# Minibinder substitutions against a DUF4240 domain-containing protein

Target, a DUF4240 domain-containing protein: MGTKNNNRLFYTCSLIEYIGRQQKRSRKEVTDFLGKERIARIYEYADVFHCEPIEKVAYEFSEECKIEEGNFDNVSECHYKIPDYWDIGEVYERLIEDSYSDDEILEGLWEVYHSWIDQCISNFNTDFYYQPRDYIAVCYKKGEVL

Starting minibinder: QKKKKSEKYRKKRAKYQKQLGQMMFIMSIRYIKFLLEEGENLTDEQREKKLKNFLNDLLPKYNWLMAQVEEKIEKEMQ

All structures and effects described here came from a structure prediction model, not from measurement, and may not reflect real binding.

## The first helix and its neighbors

Step 1 combined L20F, M27L and R30F, and the predicted binding verdict was strongly unfavorable. In the starting template, these first-helix positions met the target's Tyr80 through Leu20, its Asp127, Tyr130 and Gln131 through Met27, and its Asp127 and Tyr135 through Arg30. The variant could not be placed reliably. Phenylalanine cannot reproduce the salt bridge from Arg30 to Asp127, which may have contributed.

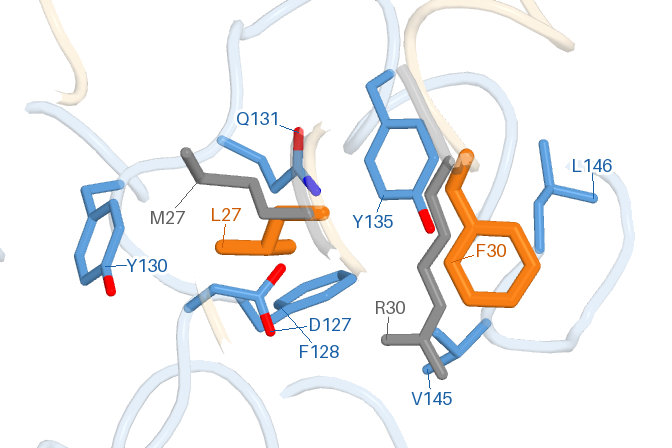
R30F and M27L, laid onto the earlier pose near target Asp127, Tyr130, Gln131 and Tyr135, with old side chains gray, new ones orange and target residues blue. Only one of the repeated predictions is pictured each time, with dashes for its possible hydrogen bonds; some don't hold up in repeat predictions, and the text doesn't count them.

In step 2, the L20M and Y31W variant lost much predicted strength against the template. Binder Tyr31 had rested against target Pro132, Asp134 and Tyr135 and hydrogen-bonded to Asp134. Tryptophan is larger and lacks the hydroxyl, but without a dependable model its effect could not be separated from that of Met20.

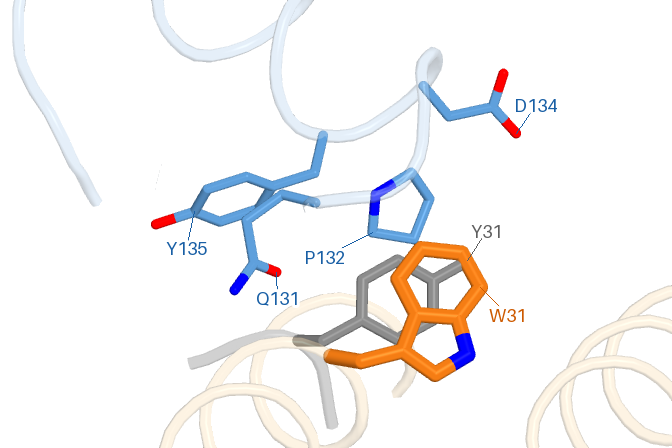
Y31W beside target Gln131, Pro132, Asp134 and Tyr135.

When L20V, M27I and K72V were introduced in step 3, predicted binding weakened. Binder Val20 no longer reached target Tyr80, and Ile27 kept target Asp127 and Tyr130 but lost Gln131. On the second helix, Lys72 had hydrogen-bonded to the backbone of target Cys78 and lain along the surrounding loop, whereas Val72 made no lasting contact. The valines were probably too short to reach that loop.

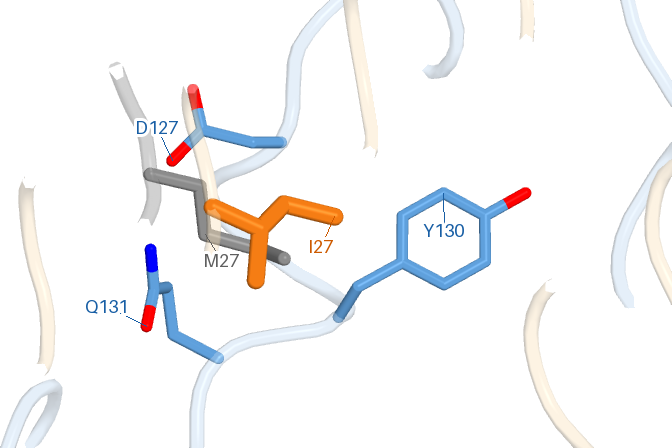
M27I with target Asp127, Tyr130 and Gln131.

Step 4, comprising M27K, L36G and V69I, was predicted to reduce affinity sharply, and no credible complex emerged. Lysine put a charge where binder Met27 had covered target Tyr130, and isoleucine enlarged binder Val69 beside target Tyr80. Binder Leu36 lay outside the interface, although glycine there could have destabilized the helix.

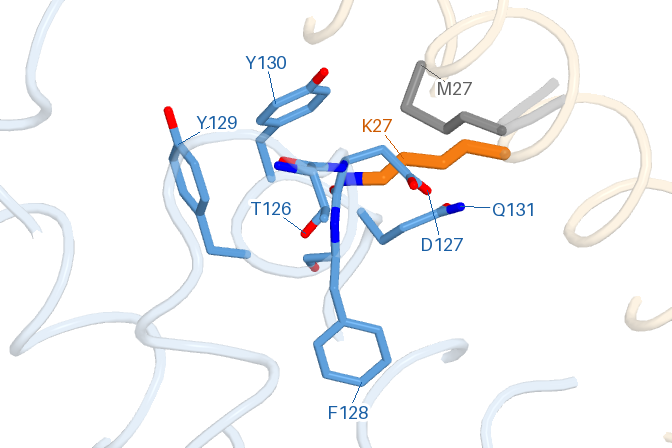
M27K, laid onto the earlier pose near target Asp127, Tyr130 and Gln131.

For M27I, F34L and E38P in step 5, the computed verdict was heavily unfavorable, and the binding mode was again uncertain. Binder Phe34 had covered Asp134, Tyr135 and Val138 on a target helix, while Glu38 only grazed Val138. Leucine offers less flat surface than phenylalanine and proline disrupts helices, so either might have disturbed this region.

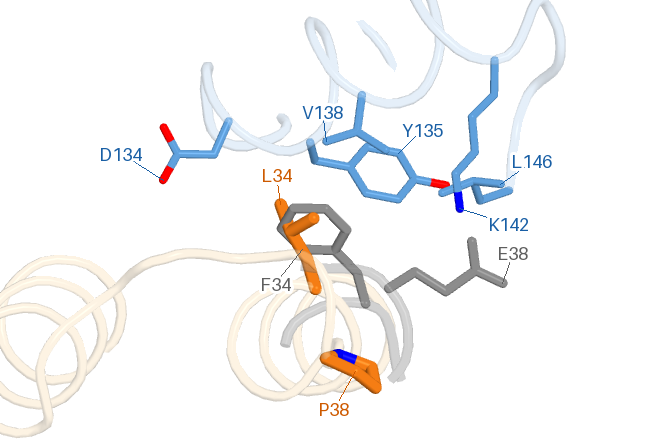
F34L and E38P near target Asp134, Tyr135, Val138, Lys142 and Leu146.

## The target loops around Tyr80 and Pro132

In step 6, the L20H and M23L variant gained predicted strength and became the template. Binder His20 retained the contact with target Tyr80. Met23 had touched target Asn125, Thr126 and Asp127; Leu23 gave up Asn125 but added Tyr80 and Tyr130, plausibly because its branched, nonpolar tip suited both rings. Binder Glu38, Trp64 and Ala67 also picked up target Leu146, Tyr129 and Lys81, respectively. The two substitutions were not tested separately.

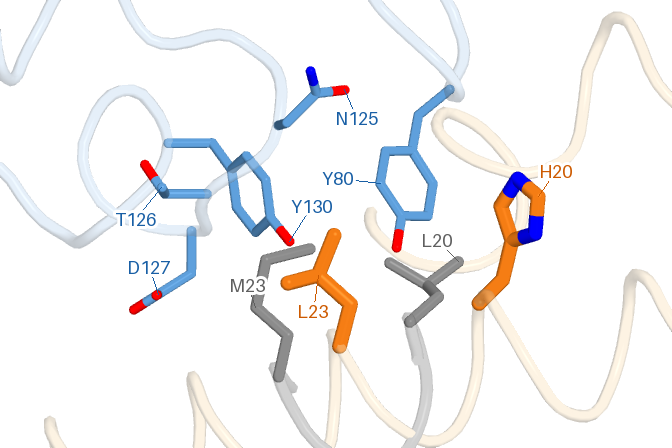
M23L and L20H among target Tyr80, Asn125, Thr126, Asp127 and Tyr130.

With E40Q and F54V added in step 7, modelled binding was greatly weakened. Binder position 40 stayed clear of the target with either side chain. Phe54, on the second helix, had lain against target Pro132, which Val54 failed to reach, and binder Trp64 lost target Pro83 and Tyr129. Aromatic rings stack well on proline, making F54V the likelier cause.

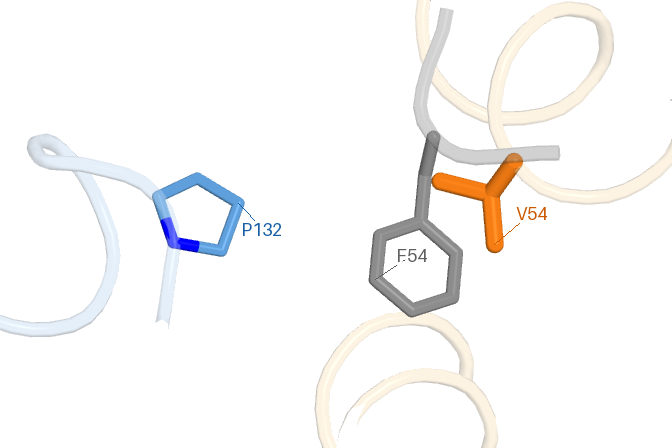
F54V beside target Pro132.

## Along both binder helices

Step 8 brought H20S, F34R and Q68M, a set predicted to lower affinity severely. No trustworthy arrangement was found. In the template, binder His20 met target Tyr80, Gln68 met target Lys81, and Phe34 covered a largely nonpolar patch including target Tyr135, Val138 and Leu146. A charged arginine would be expected to suit that patch poorly, and serine offered Tyr80 little surface.

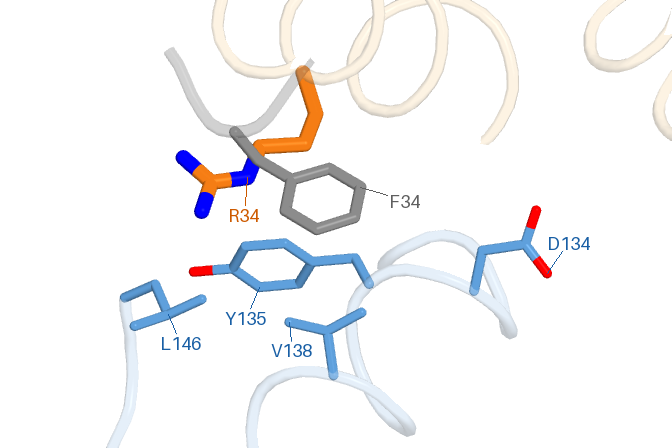
F34R near target Asp134, Tyr135, Val138 and Leu146.

Step 9 paired L23M with Y31K, and the predicted verdict was decidedly unfavorable, with no reliable placement. Methionine at binder position 23 had been compatible with the starting complex, so suspicion fell mainly on Lys31. Although lysine could pair with target Asp134, it lacks the ring that had lain against target Pro132 and Tyr135.

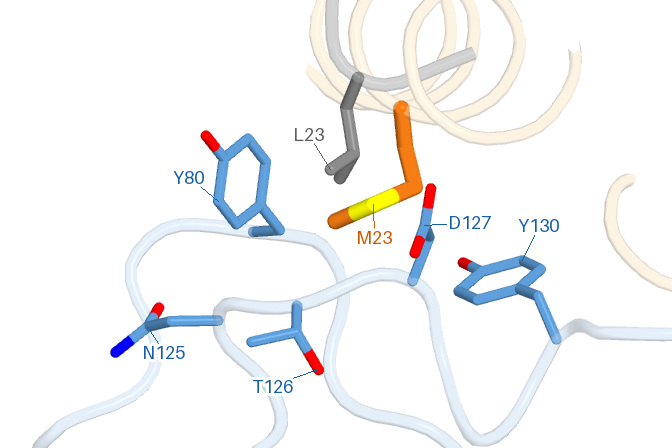
L23M among target Tyr80, Asn125, Thr126, Asp127 and Tyr130.

In step 10, the R30N, E38A and Q68K variant lost computed strength against the template. Binder Asn30 formed a hydrogen bond to target Asp127 in place of the salt bridge and no longer touched Tyr135. Ala38 only brushed target Lys142, with which Glu38 had formed a salt bridge. Lys68 stayed beside target Lys81, bringing like charges together. Binder His20 gained a hydrogen bond to the Lys81 backbone, but Trp64 lost contacts. Poorer charge pairing was a plausible explanation.

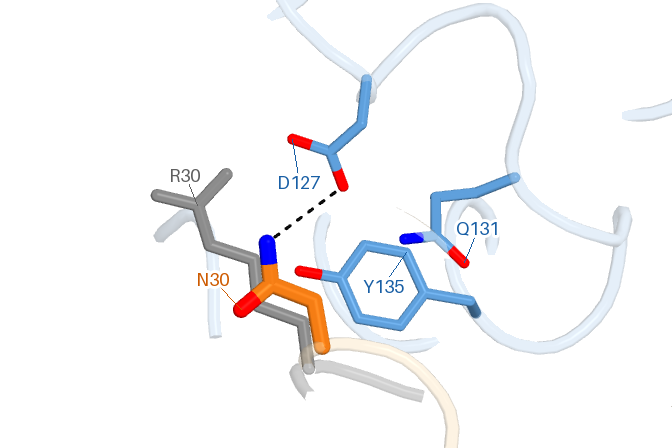
R30N with target Asp127, Gln131 and Tyr135.

When Y31P, E40D and K61R were introduced in step 11, predicted binding fell steeply and the complex could not be modelled with confidence. Proline removed the ring and hydroxyl of binder Tyr31 and probably distorted the first helix. The other substitutions preserved charge, although binder Lys61 had made a hydrogen bond to the backbone of target Tyr130 that arginine might not reproduce.

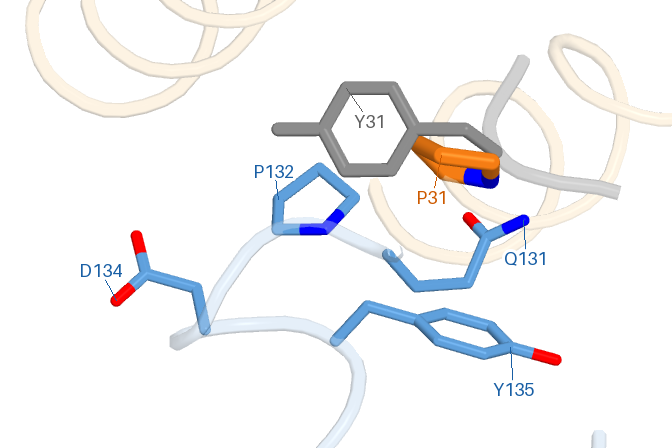
Y31P near target Gln131, Pro132, Asp134 and Tyr135.

## The edges of the interface

Step 12, with M24A, E38Y and K72E, was strongly affinity-reducing in the prediction. Binder Ala24 lost the faint contact of Met24 with target Tyr130. Tyr38 still lay against target Lys142 and Leu146 but could not form the salt bridge. Position 72 exchanged marginal contacts with target His79 and Tyr80 for one with Lys81. Binder Trp64 also lost target Pro83 and Tyr129, although these changes did not clearly explain so large a decline.

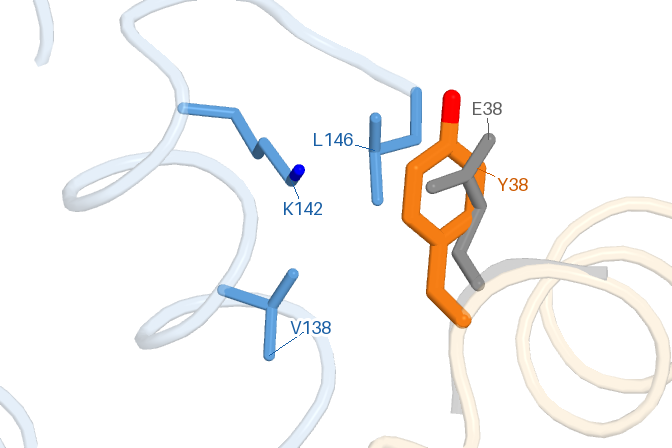
E38Y beside target Val138, Lys142 and Leu146.

For K2S, Q19M and Q68G in step 13, the predicted verdict was favorable, and all three were carried into the template. Binder Gln19 had only skimmed target Tyr80, whereas Met19 settled against His79 and Tyr80, as suits a flexible, nonpolar side chain beside rings. Gly68 largely withdrew from target Lys81, while binder His20 gained contact with that lysine and Trp64 gained a backbone hydrogen bond to it. Position 2 remained outside the interface, and binder Leu23 lost target Asp127 and Tyr130. A closer fit to the Tyr80 loop may have underlain the gain, but no substitution was isolated.

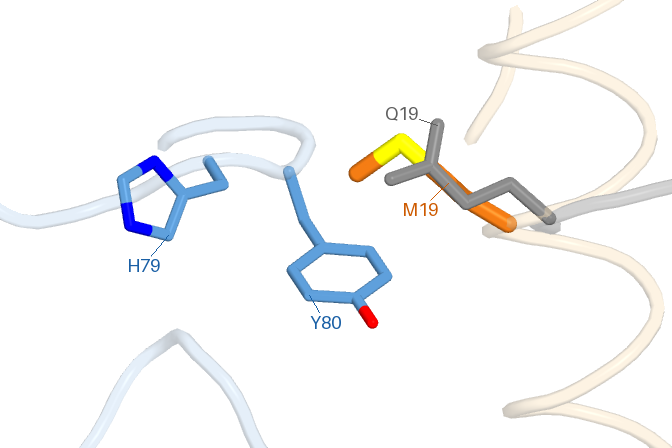
Q19M beside target His79 and Tyr80.

## The center of the interface and its flanks

In step 14, the M27I and N63Q variant lost considerable predicted strength. The binder shifted, and Ile27 kept none of the contacts Met27 had made with target Asp127, Tyr130 and Gln131. Binder Met19, His20 and Leu23 also lost contacts. Position 63 did not engage the target before or after, which pointed tentatively to the stiffer, β-branched isoleucine.

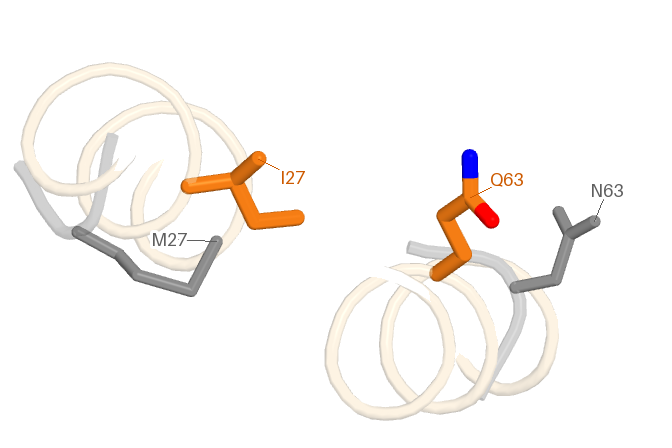
M27I and N63Q, with the old binder laid onto the new pose and no target residue close enough to be drawn.

When I26K, M27I and E38I were introduced in step 15, predicted binding was essentially unchanged, and the template was retained. Here binder Ile27 held target Asp127 and Tyr130 and preserved the backbone hydrogen bond to Gln131. Lys26 made fuller contact with the acidic Asp127 than Ile26 had, and Ile38 traded the salt bridge to target Lys142 for packing against Lys142 and Leu146. Isoleucine could therefore be accommodated at position 27, perhaps with help from its companions.

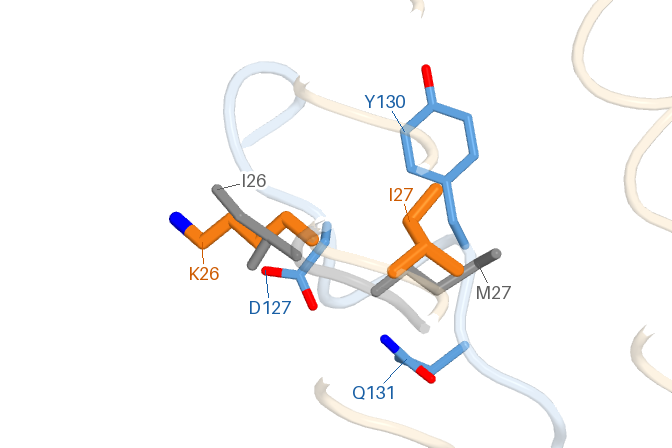
M27I and I26K with target Asp127, Tyr130 and Gln131.

Step 16, pairing A67S with K72L, was affinity-neutral in the model and was not carried forward. Binder Ser67 made a hydrogen bond to target Lys81, where Ala67 had no stable contact. Leu72 kept target Tyr80 but lost the hydrogen bond from Lys72 to the Cys78 backbone. The gain and loss may have offset each other.

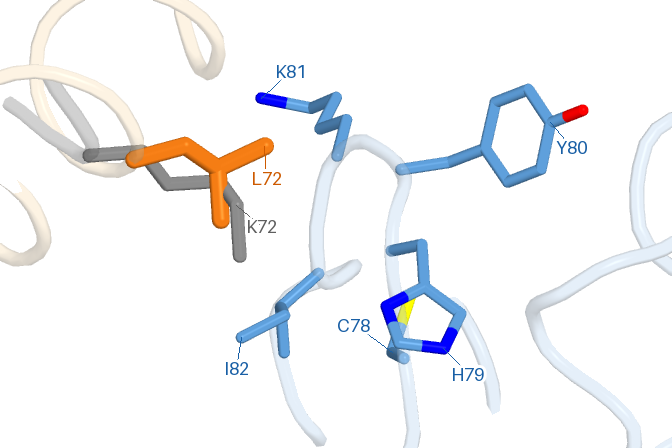
K72L beside the target loop from Cys78 to Ile82.

For Y9F, M27I and N56I in step 17, the computed verdict was markedly unfavorable. Binder positions 9 and 56 remained out of contact with the target. As in step 14, the binder moved and Ile27 disengaged, again suggesting that isoleucine held this site less dependably than methionine.

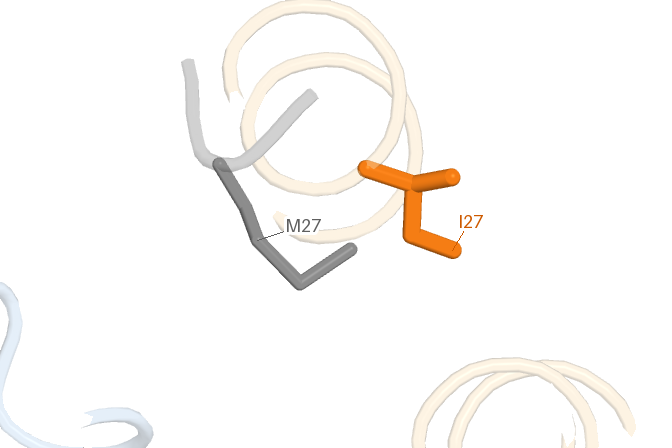
M27I, with the old binder laid onto the new pose and no target residue close enough to be drawn.

## What the predictions favored

The best design was the template from step 13, carrying K2S, Q19M, L20H, M23L and Q68G. Its interface was modelled with confidence, and it was predicted to bind far better than the starting design.

Final sequence: QSKKKSEKYRKKRAKYQKMHGQLMFIMSIRYIKFLLEEGENLTDEQREKKLKNFLNDLLPKYNWLMAGVEEKIEKEMQ

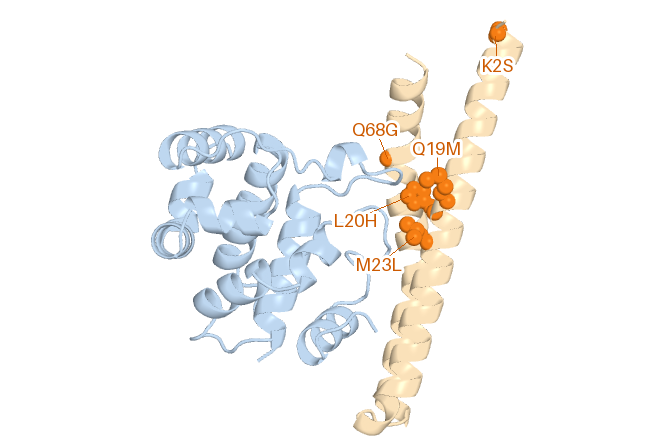
The final complex, with the target pale blue, the binder pale orange and side chains that differ from the start as orange spheres.

Because every step changed several residues, preferences at single positions remained inferences. Around the target's Tyr80 loop, the predictions favored nonpolar Met19 and Leu23 on the binder, with the His20 ring between them and the large Trp64 spanning target Lys81, Pro83 and Tyr130. At the center they favored flexible Met27 over target Tyr130 and Gln131, and aromatic Tyr31, Phe34 and Phe54 around target Pro132, Tyr135 and Val138.

The favored design also matched the target's acids with positive charges, Arg30 to Asp127 and Lys50 to Asp134, and its Lys61 hydrogen-bonded to the target's Tyr130 backbone. Binder positions 38 and 72 appeared more tolerant, accepting isoleucine and leucine, respectively, in neutral combinations. The predictions argued against replacing the binder's aromatic residues at 31, 34 and 54, removing the charge at 30, exchanging Met27 or placing proline within the first helix.